How do you grip a surface made largely of loop, where aromatic rings and prolines lie among acids, bases and amides? A binder has to cover the greasy parts, find partners for exposed backbone and accommodate both signs of charge within a small area. That is the problem posed by our target, a colicin/pyocin immunity protein from Bacteroidota, or possibly one domain of it.

Here is the target: MKKEHQIILDLIASYLEQKPDQRFGQALFNLNVNEFQETIDPRNPNYNIRDIHGDNDLEIIERIKNRLNLMNS

And here is our starting design, a minibinder of 94 residues: MSIKEKLKNKKEKKKVLKNAIKFEKETLDKTLTQKEFVKELGKKLDNLSEEDVYDVLEVFIKEGYIKVKAGQINGYYKAIRLELIKKKIKKLKQ

Every structure and binding effect we discuss is a computed prediction and may be mistaken. Each candidate is made from the best design so far, the incumbent, and compared with it. Replacements are always in the binder, and the residues they touch belong to the target.

## Lysine 69

We begin with lysine 69 to asparagine. The lysine sits on the binder's first strand, against the target's Phe36 and Gln37. The replacement is predicted to be harmless, with no gain, so the starting design stays. Asn69 keeps Phe36 and lets go of Gln37, suggesting that this latter contact matters little here.

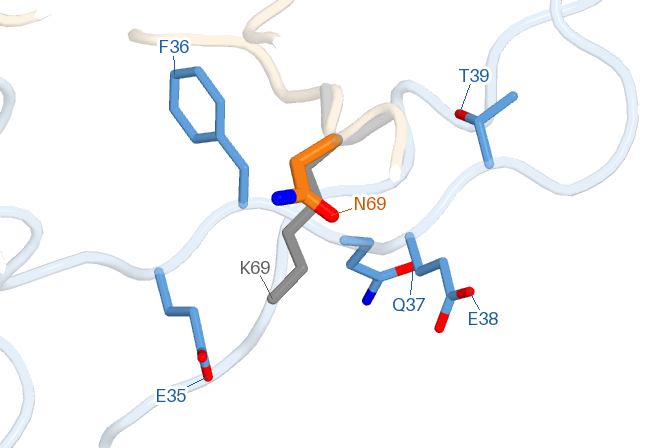
Lysine 69 to asparagine beside target Glu35 through Thr39, with the old side chain gray, the new one orange and the target's residues blue. Each close-up shows one of several predicted models, with close polar atoms joined by dashes; the text goes by what most predictions agree on, which may be fewer bonds.

## Glutamine 34

Gln34, in the third helix, touches target Pro45 and hydrogen-bonds to Tyr47. Try glutamine 34 to arginine. The prediction is neutral, and the incumbent stands. The arginine only grazes the target, but new backbone hydrogen bonds elsewhere may compensate.

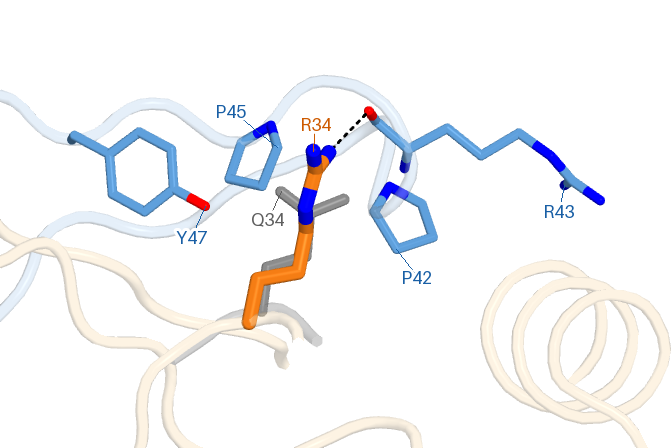
Glutamine 34 to arginine, with target Pro42, Arg43, Pro45 and Tyr47.

## Positions 54, 61 and 71

Now we combine tyrosine 54 to alanine, isoleucine 61 to phenylalanine and glycine 71 to alanine. Tyr54 and Ile61, in the fourth helix, rest on target Pro42, with Tyr54 also reaching Arg43. Gly71 skims Phe36, Tyr47 and their neighbors. This set is predicted to be very harmful. No reliable complex emerges, so lost cover over Pro42 and crowding at 61 or 71 are only guesses.

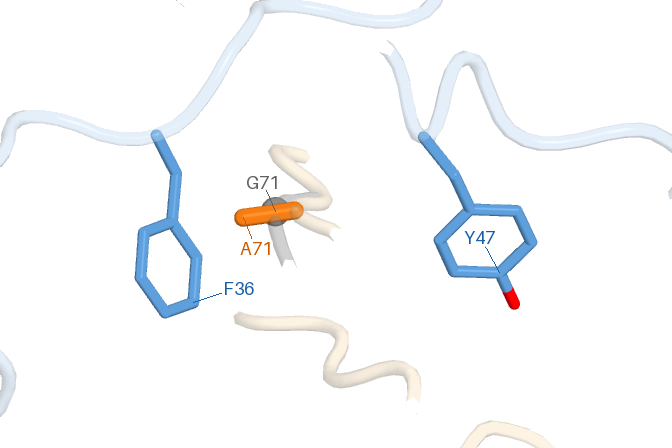
Glycine 71 to alanine, with target Phe36 and Tyr47.

## Positions 28, 70 and 81

Take leucine 28 to phenylalanine, alanine 70 to aspartate and arginine 81 to isoleucine. Leu28 lies against target Arg67, Leu70 and Met71. Ala70 pairs its backbone with Gln37 and touches Tyr47, while Arg81 meets Phe29, Asn32 and Phe36, close to Arg67. The predicted harm is severe, and the binder's placement becomes uncertain. Burying an acid beside Tyr47 could be costly, though we cannot separate the causes.

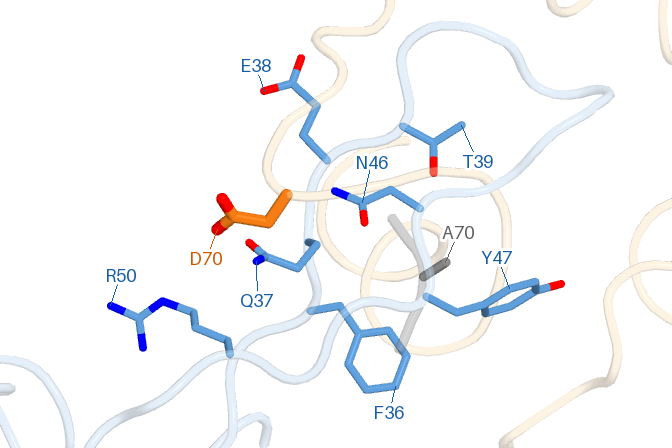
Alanine 70 to aspartate, laid onto the earlier design's pose, with target Phe36, Gln37 and Tyr47 among the residues drawn.

## Positions 29, 54 and 60

Next come aspartate 29 to leucine, tyrosine 54 to phenylalanine and phenylalanine 60 to leucine. Asp29, in a loop, forms a salt bridge with target Lys19 and a backbone hydrogen bond with Asn30. Tyr54 covers Pro42 and Arg43, and Phe60 has no stable target contact.

The combination is predicted to be helpful and becomes the incumbent. Leu29 settles against Asn30, Phe54 keeps the tyrosine's contacts, and Leu60 stays clear. Binder Gln34 switches its hydrogen bonding from Tyr47 to the backbone of Pro42 and Arg43. Less polar side chains may be cheaper to bury here, but no single replacement can claim the credit.

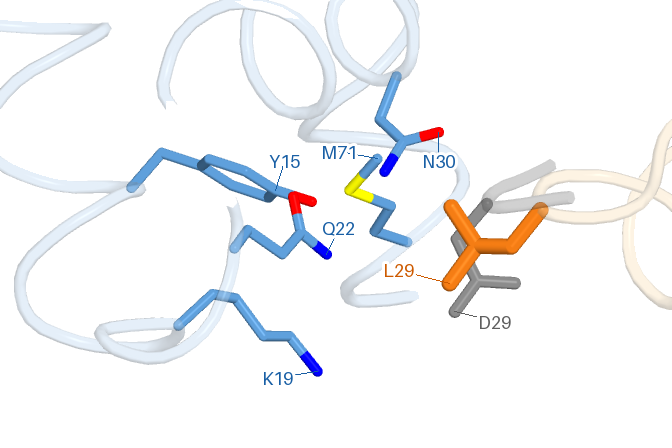
Aspartate 29 to leucine, with target Tyr15, Lys19, Gln22, Asn30 and Met71.

## Glutamine 72

What about glutamine 72 to tryptophan? This strand residue hydrogen-bonds to the backbone of target Tyr47 and touches Ile49. The replacement is predicted to be harmful. Trp72 preserves both interactions and also leans on Tyr47, so the contacts do not explain the loss.

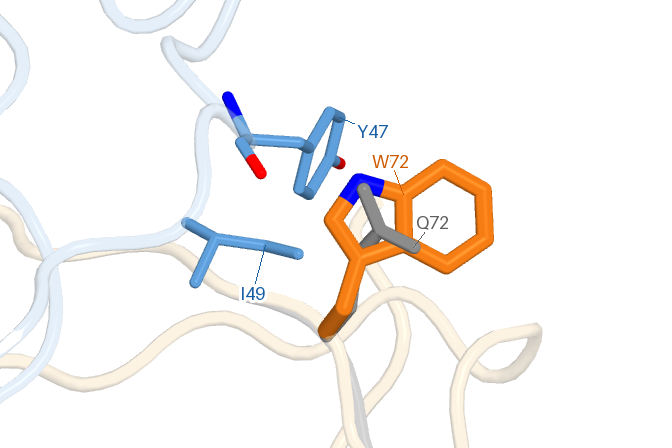
Glutamine 72 to tryptophan, with target Tyr47 and Ile49.

## Positions 28, 61 and 83

Here we have leucine 28 to lysine, isoleucine 61 to proline and glutamate 83 to alanine. Leu28 meets target Arg67, Leu70 and Met71, Ile61 meets Pro42, and Glu83 sits near the similarly charged Glu35. Together they are predicted to be highly harmful, leaving no trustworthy binding arrangement. Proline may disrupt the helix, and lysine would bring a positive charge toward Arg67.

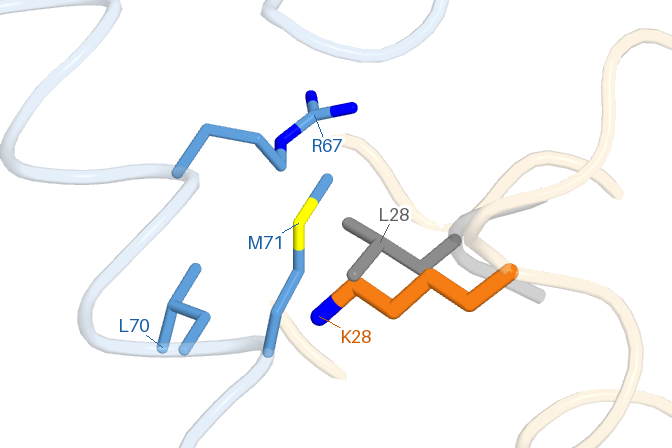
Leucine 28 to lysine, with target Arg67, Leu70 and Met71.

## Positions 28, 55 and 69

This candidate carries leucine 28 to phenylalanine, aspartate 55 to glutamate and lysine 69 to alanine. Leu28 occupies the patch around target Leu70, and Asp55 forms a salt bridge with Arg43. Lys69 now lies along Glu35 through Glu38, pairing with Glu35's charge. The predicted effect is harmful. Phe28 keeps the leucine's contacts, but Glu55 hardly reaches Arg43 and Ala69 retains only Phe36. The lost salt bridges are plausible culprits.

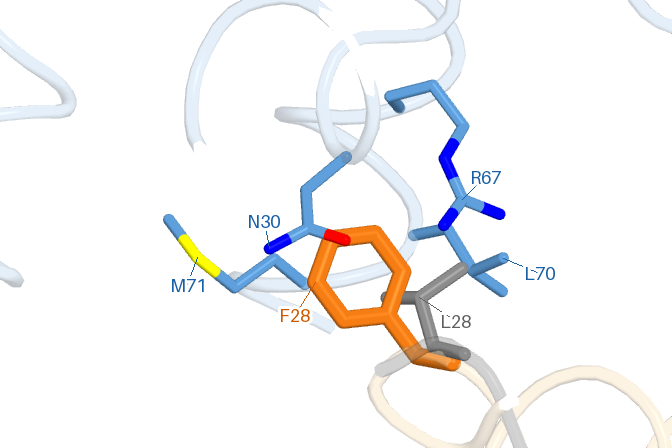
Leucine 28 to phenylalanine, with target Asn30, Arg67, Leu70 and Met71.

## Positions 24, 51, 54 and 79

Consider glutamate 24 to methionine, glutamate 51 to tryptophan, phenylalanine 54 to glycine and alanine 79 to phenylalanine. Glu24 touches target Leu70, Glu51 pairs with Arg43, Phe54 covers Pro42 and Arg43, and Ala79 touches Phe36. This is predicted to be very harmful, and no convincing complex forms. Removing both an acid and a ring from around Arg43 may contribute.

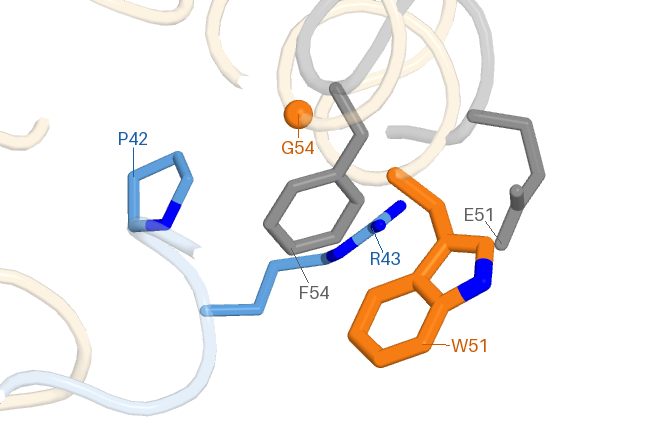
Phenylalanine 54 to glycine and glutamate 51 to tryptophan, with target Pro42 and Arg43.

## Arginine 81

On the second strand, Arg81 touches target Phe29 and Phe36, hydrogen-bonds to Asn32 and lies near Arg67. We change arginine 81 to glutamate. The reversal is predicted to be helpful, and we carry it forward. Glu81 gives up Phe29 and Asn32, keeps Phe36 and forms a salt bridge with Arg67. Turning repulsion into attraction probably outweighs those losses.

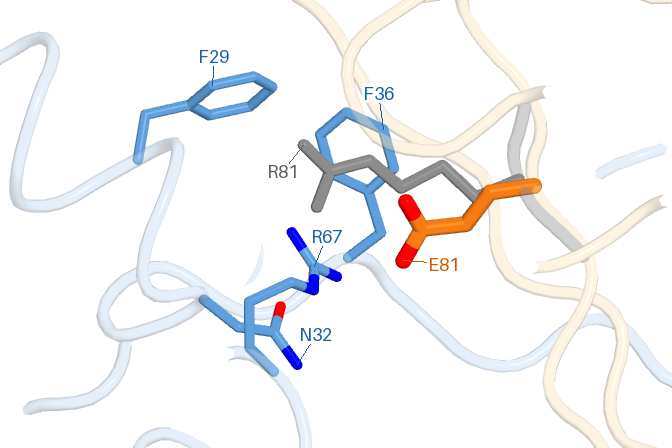
Arginine 81 to glutamate, with target Phe29, Asn32, Phe36 and Arg67.

## Positions 29, 34 and 78

Now try leucine 29 to lysine, glutamine 34 to isoleucine and lysine 78 to phenylalanine. Leu29 contacts target Asn30 and Met71, Gln34 bonds to the backbone of Pro42 and Arg43, and Lys78 lies on Tyr47. The trio is predicted to be strongly harmful. Phe78 keeps Tyr47, but Ile34 cannot make the glutamine's hydrogen bonds, and Lys29 trades the leucine's contacts for a position near target Lys19. That repulsion may be part of the cost.

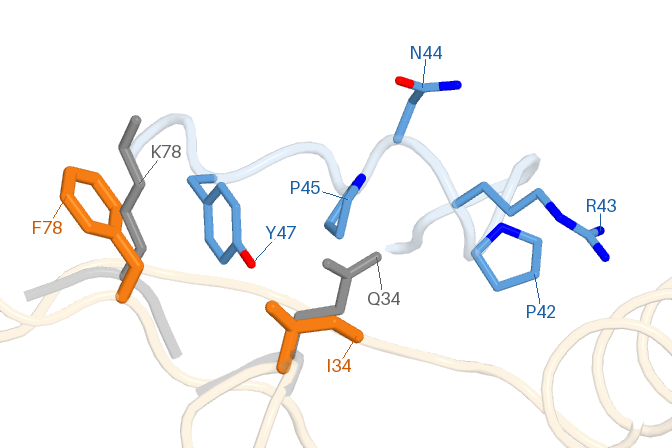
Glutamine 34 to isoleucine and lysine 78 to phenylalanine, with target Pro42 through Pro45 and Tyr47.

## Lysine 67

The binder's Lys67 rests against target Glu38 on the first strand. Changing lysine 67 to arginine is predicted to be harmless but no better, so it is not adopted. The arginine adds a salt bridge with Glu38, perhaps worth little because water competes for both charges.

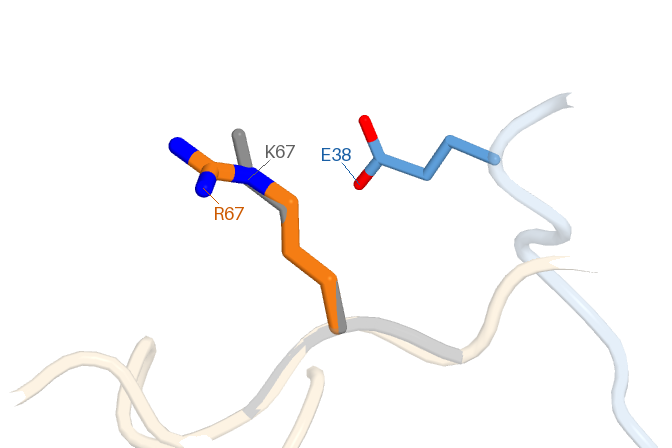
Lysine 67 to arginine, with target Glu38.

## Leucine 57

Next is leucine 57 to isoleucine, where the fourth helix touches target Pro42. The predicted effect is neutral, and leucine stays. Isoleucine also reaches Pro42, so either hydrocarbon shape appears to serve.

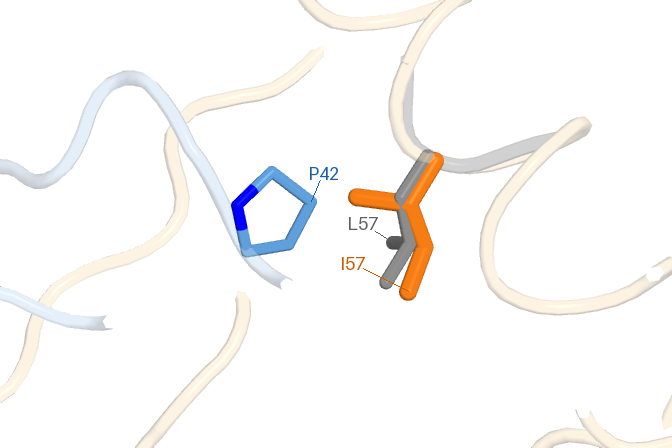
Leucine 57 to isoleucine, with target Pro42.

## Positions 28, 67, 82 and 84

We combine leucine 28 to valine, lysine 67 to arginine, leucine 82 to isoleucine and leucine 84 to isoleucine. Leu28 touches the target's Arg67, Leu70 and Met71, and Lys67 touches Glu38. Leu82 and Leu84, on the second strand, make no lasting target contact.

This candidate is predicted to be helpful and takes over as incumbent. The contacts stay essentially the same, with no salt bridge to Glu38 this time, so they do not explain the gain. Isoleucine's preference for strands might steady the binder, but that is untested.

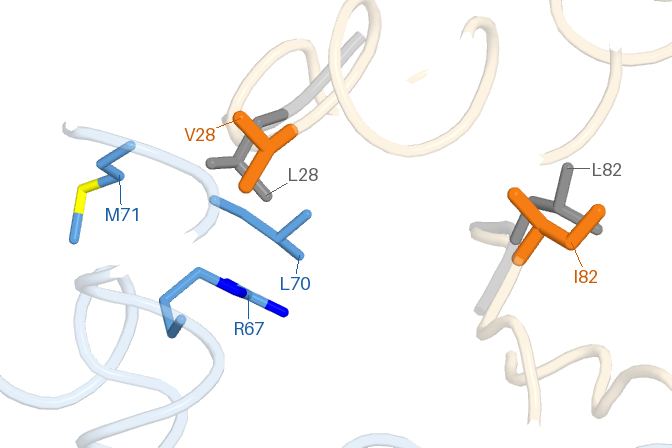
Leucine 28 to valine and leucine 82 to isoleucine, with target Arg67, Leu70 and Met71.

## Positions 54, 69 and 71

Take phenylalanine 54 to isoleucine, lysine 69 to glycine and glycine 71 to glutamine. Phe54 covers target Pro42 and Arg43, Lys69 runs along Glu35 through Gln37, and Gly71 brushes Phe36, Asn46 and Tyr47. The prediction is substantially harmful. Ile54 keeps its partners, but Gly69 loses the Glu35 salt bridge. Gln71 reaches Phe29, Glu35 and Phe36, while the binder's Thr31 and Ala79 lose their aromatic contacts, possibly by displacement.

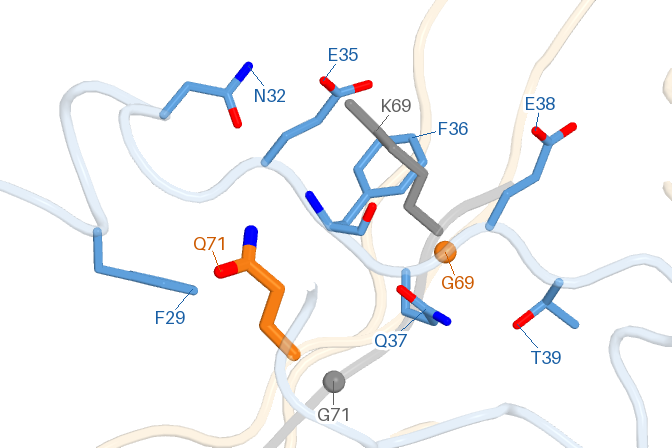
Lysine 69 to glycine and glycine 71 to glutamine, with target Phe29, Asn32 and Glu35 through Thr39.

## Glutamate 51

Glu51, in the fourth helix, forms a salt bridge with target Arg43. Shortening glutamate 51 to aspartate is predicted to be harmless, leaving the incumbent in place. The bridge survives, suggesting that charge matters more than length here.

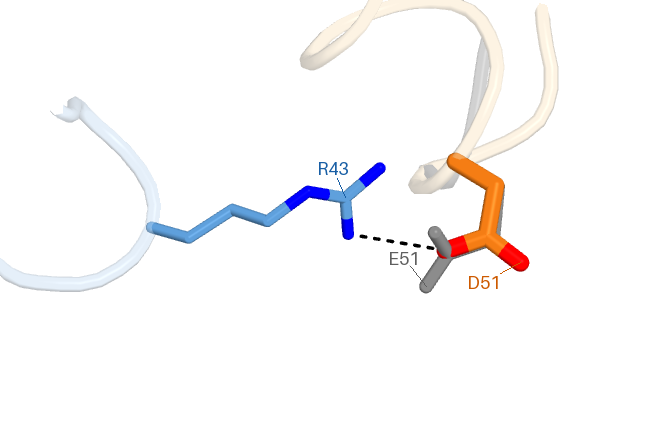
Glutamate 51 to aspartate, with target Arg43.

## Glycine 71

Now we try glycine 71 to leucine alone, where the first strand passes lightly over target Phe36, Asn46 and Tyr47. It is predicted to be harmful. Leu71 touches Phe29, Phe36 and Ile49, yet binder Val68 loses its packing against Thr39, and Ala79 loses Phe36. A side chain here may wedge the neighboring surfaces apart.

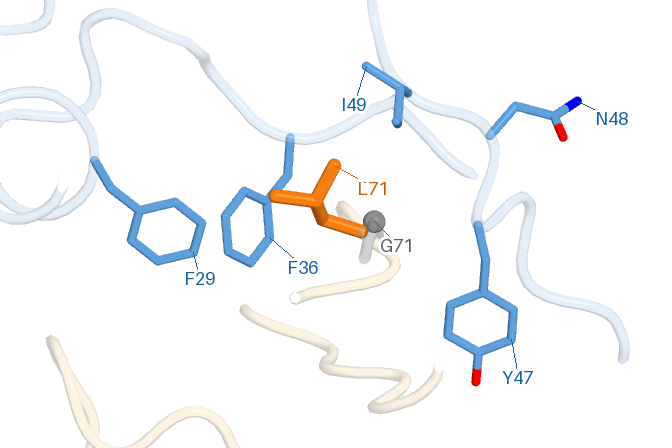
Glycine 71 to leucine, with target Phe29, Phe36 and Tyr47 through Ile49.

## Positions 55, 68, 71 and 79

Here are aspartate 55 to glutamate, valine 68 to serine, glycine 71 to valine and alanine 79 to lysine. Asp55 pairs with target Arg43, and Val68 meets Thr39 through both packing and a backbone hydrogen bond. Gly71 grazes Phe36, and Ala79 rests against it. The set is predicted to be severely harmful. Glu55 again misses the salt bridge, Ser68 keeps only the backbone bond, Val71 scarcely meets Phe36, and Lys79 has no stable contact. These losses may add up.

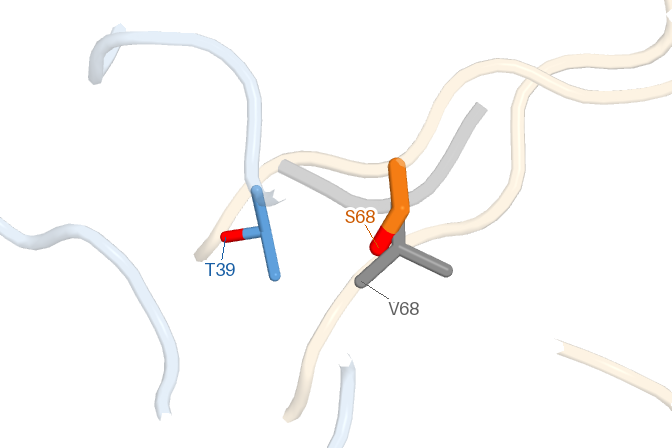
Valine 68 to serine, with target Thr39.

## What this target wants

The best design is the incumbent that introduced Val28, and it is predicted to be far better than the start. It carries Val28, Leu29, Phe54, Leu60, Arg67, Glu81, Ile82 and Ile84.

Its sequence is: MSIKEKLKNKKEKKKVLKNAIKFEKETVLKTLTQKEFVKELGKKLDNLSEEDVFDVLEVLIKEGYIRVKAGQINGYYKAIEIEIIKKKIKKLKQ

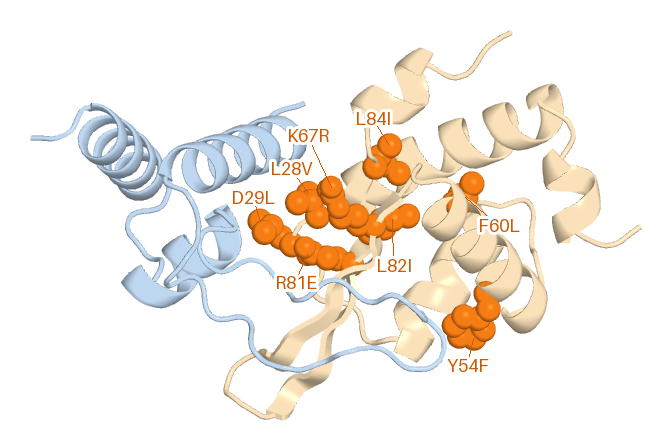
The whole final complex, with the target pale blue, the binder pale orange and side chains that differ from the start as orange spheres.

The predictions favor a binder strand that pairs with the target's loop, through the backbone of Val68 and Ala70 to Thr39 and Gln37. They favor glycine at 71, since every candidate with a side chain there fares worse, though only leucine is tested alone. Glutamine is preferred to tryptophan at 72, and the best design keeps a small alanine at 79 against Phe36.

Around target Pro42, they favor nonpolar cover from binder positions 54, 57 and 61, with Gln34 bonding to the nearby backbone. Nonpolar residues at 28 and 29 suit the patch around target Leu70 and Met71.

For charge, they favor glutamate at 81 opposite the target's Arg67, the clearest gain from a single replacement. Target Arg43 is served by either acid at 51 and apparently by aspartate at 55, while Lys69 pairs with Glu35. They argue against placing positive charges near target Arg67 or Lys19, stripping the cover from Pro42, or adding bulk near Phe36 and Tyr47 merely to make more contact. Much of that caution comes from combined replacements, so it remains tentative.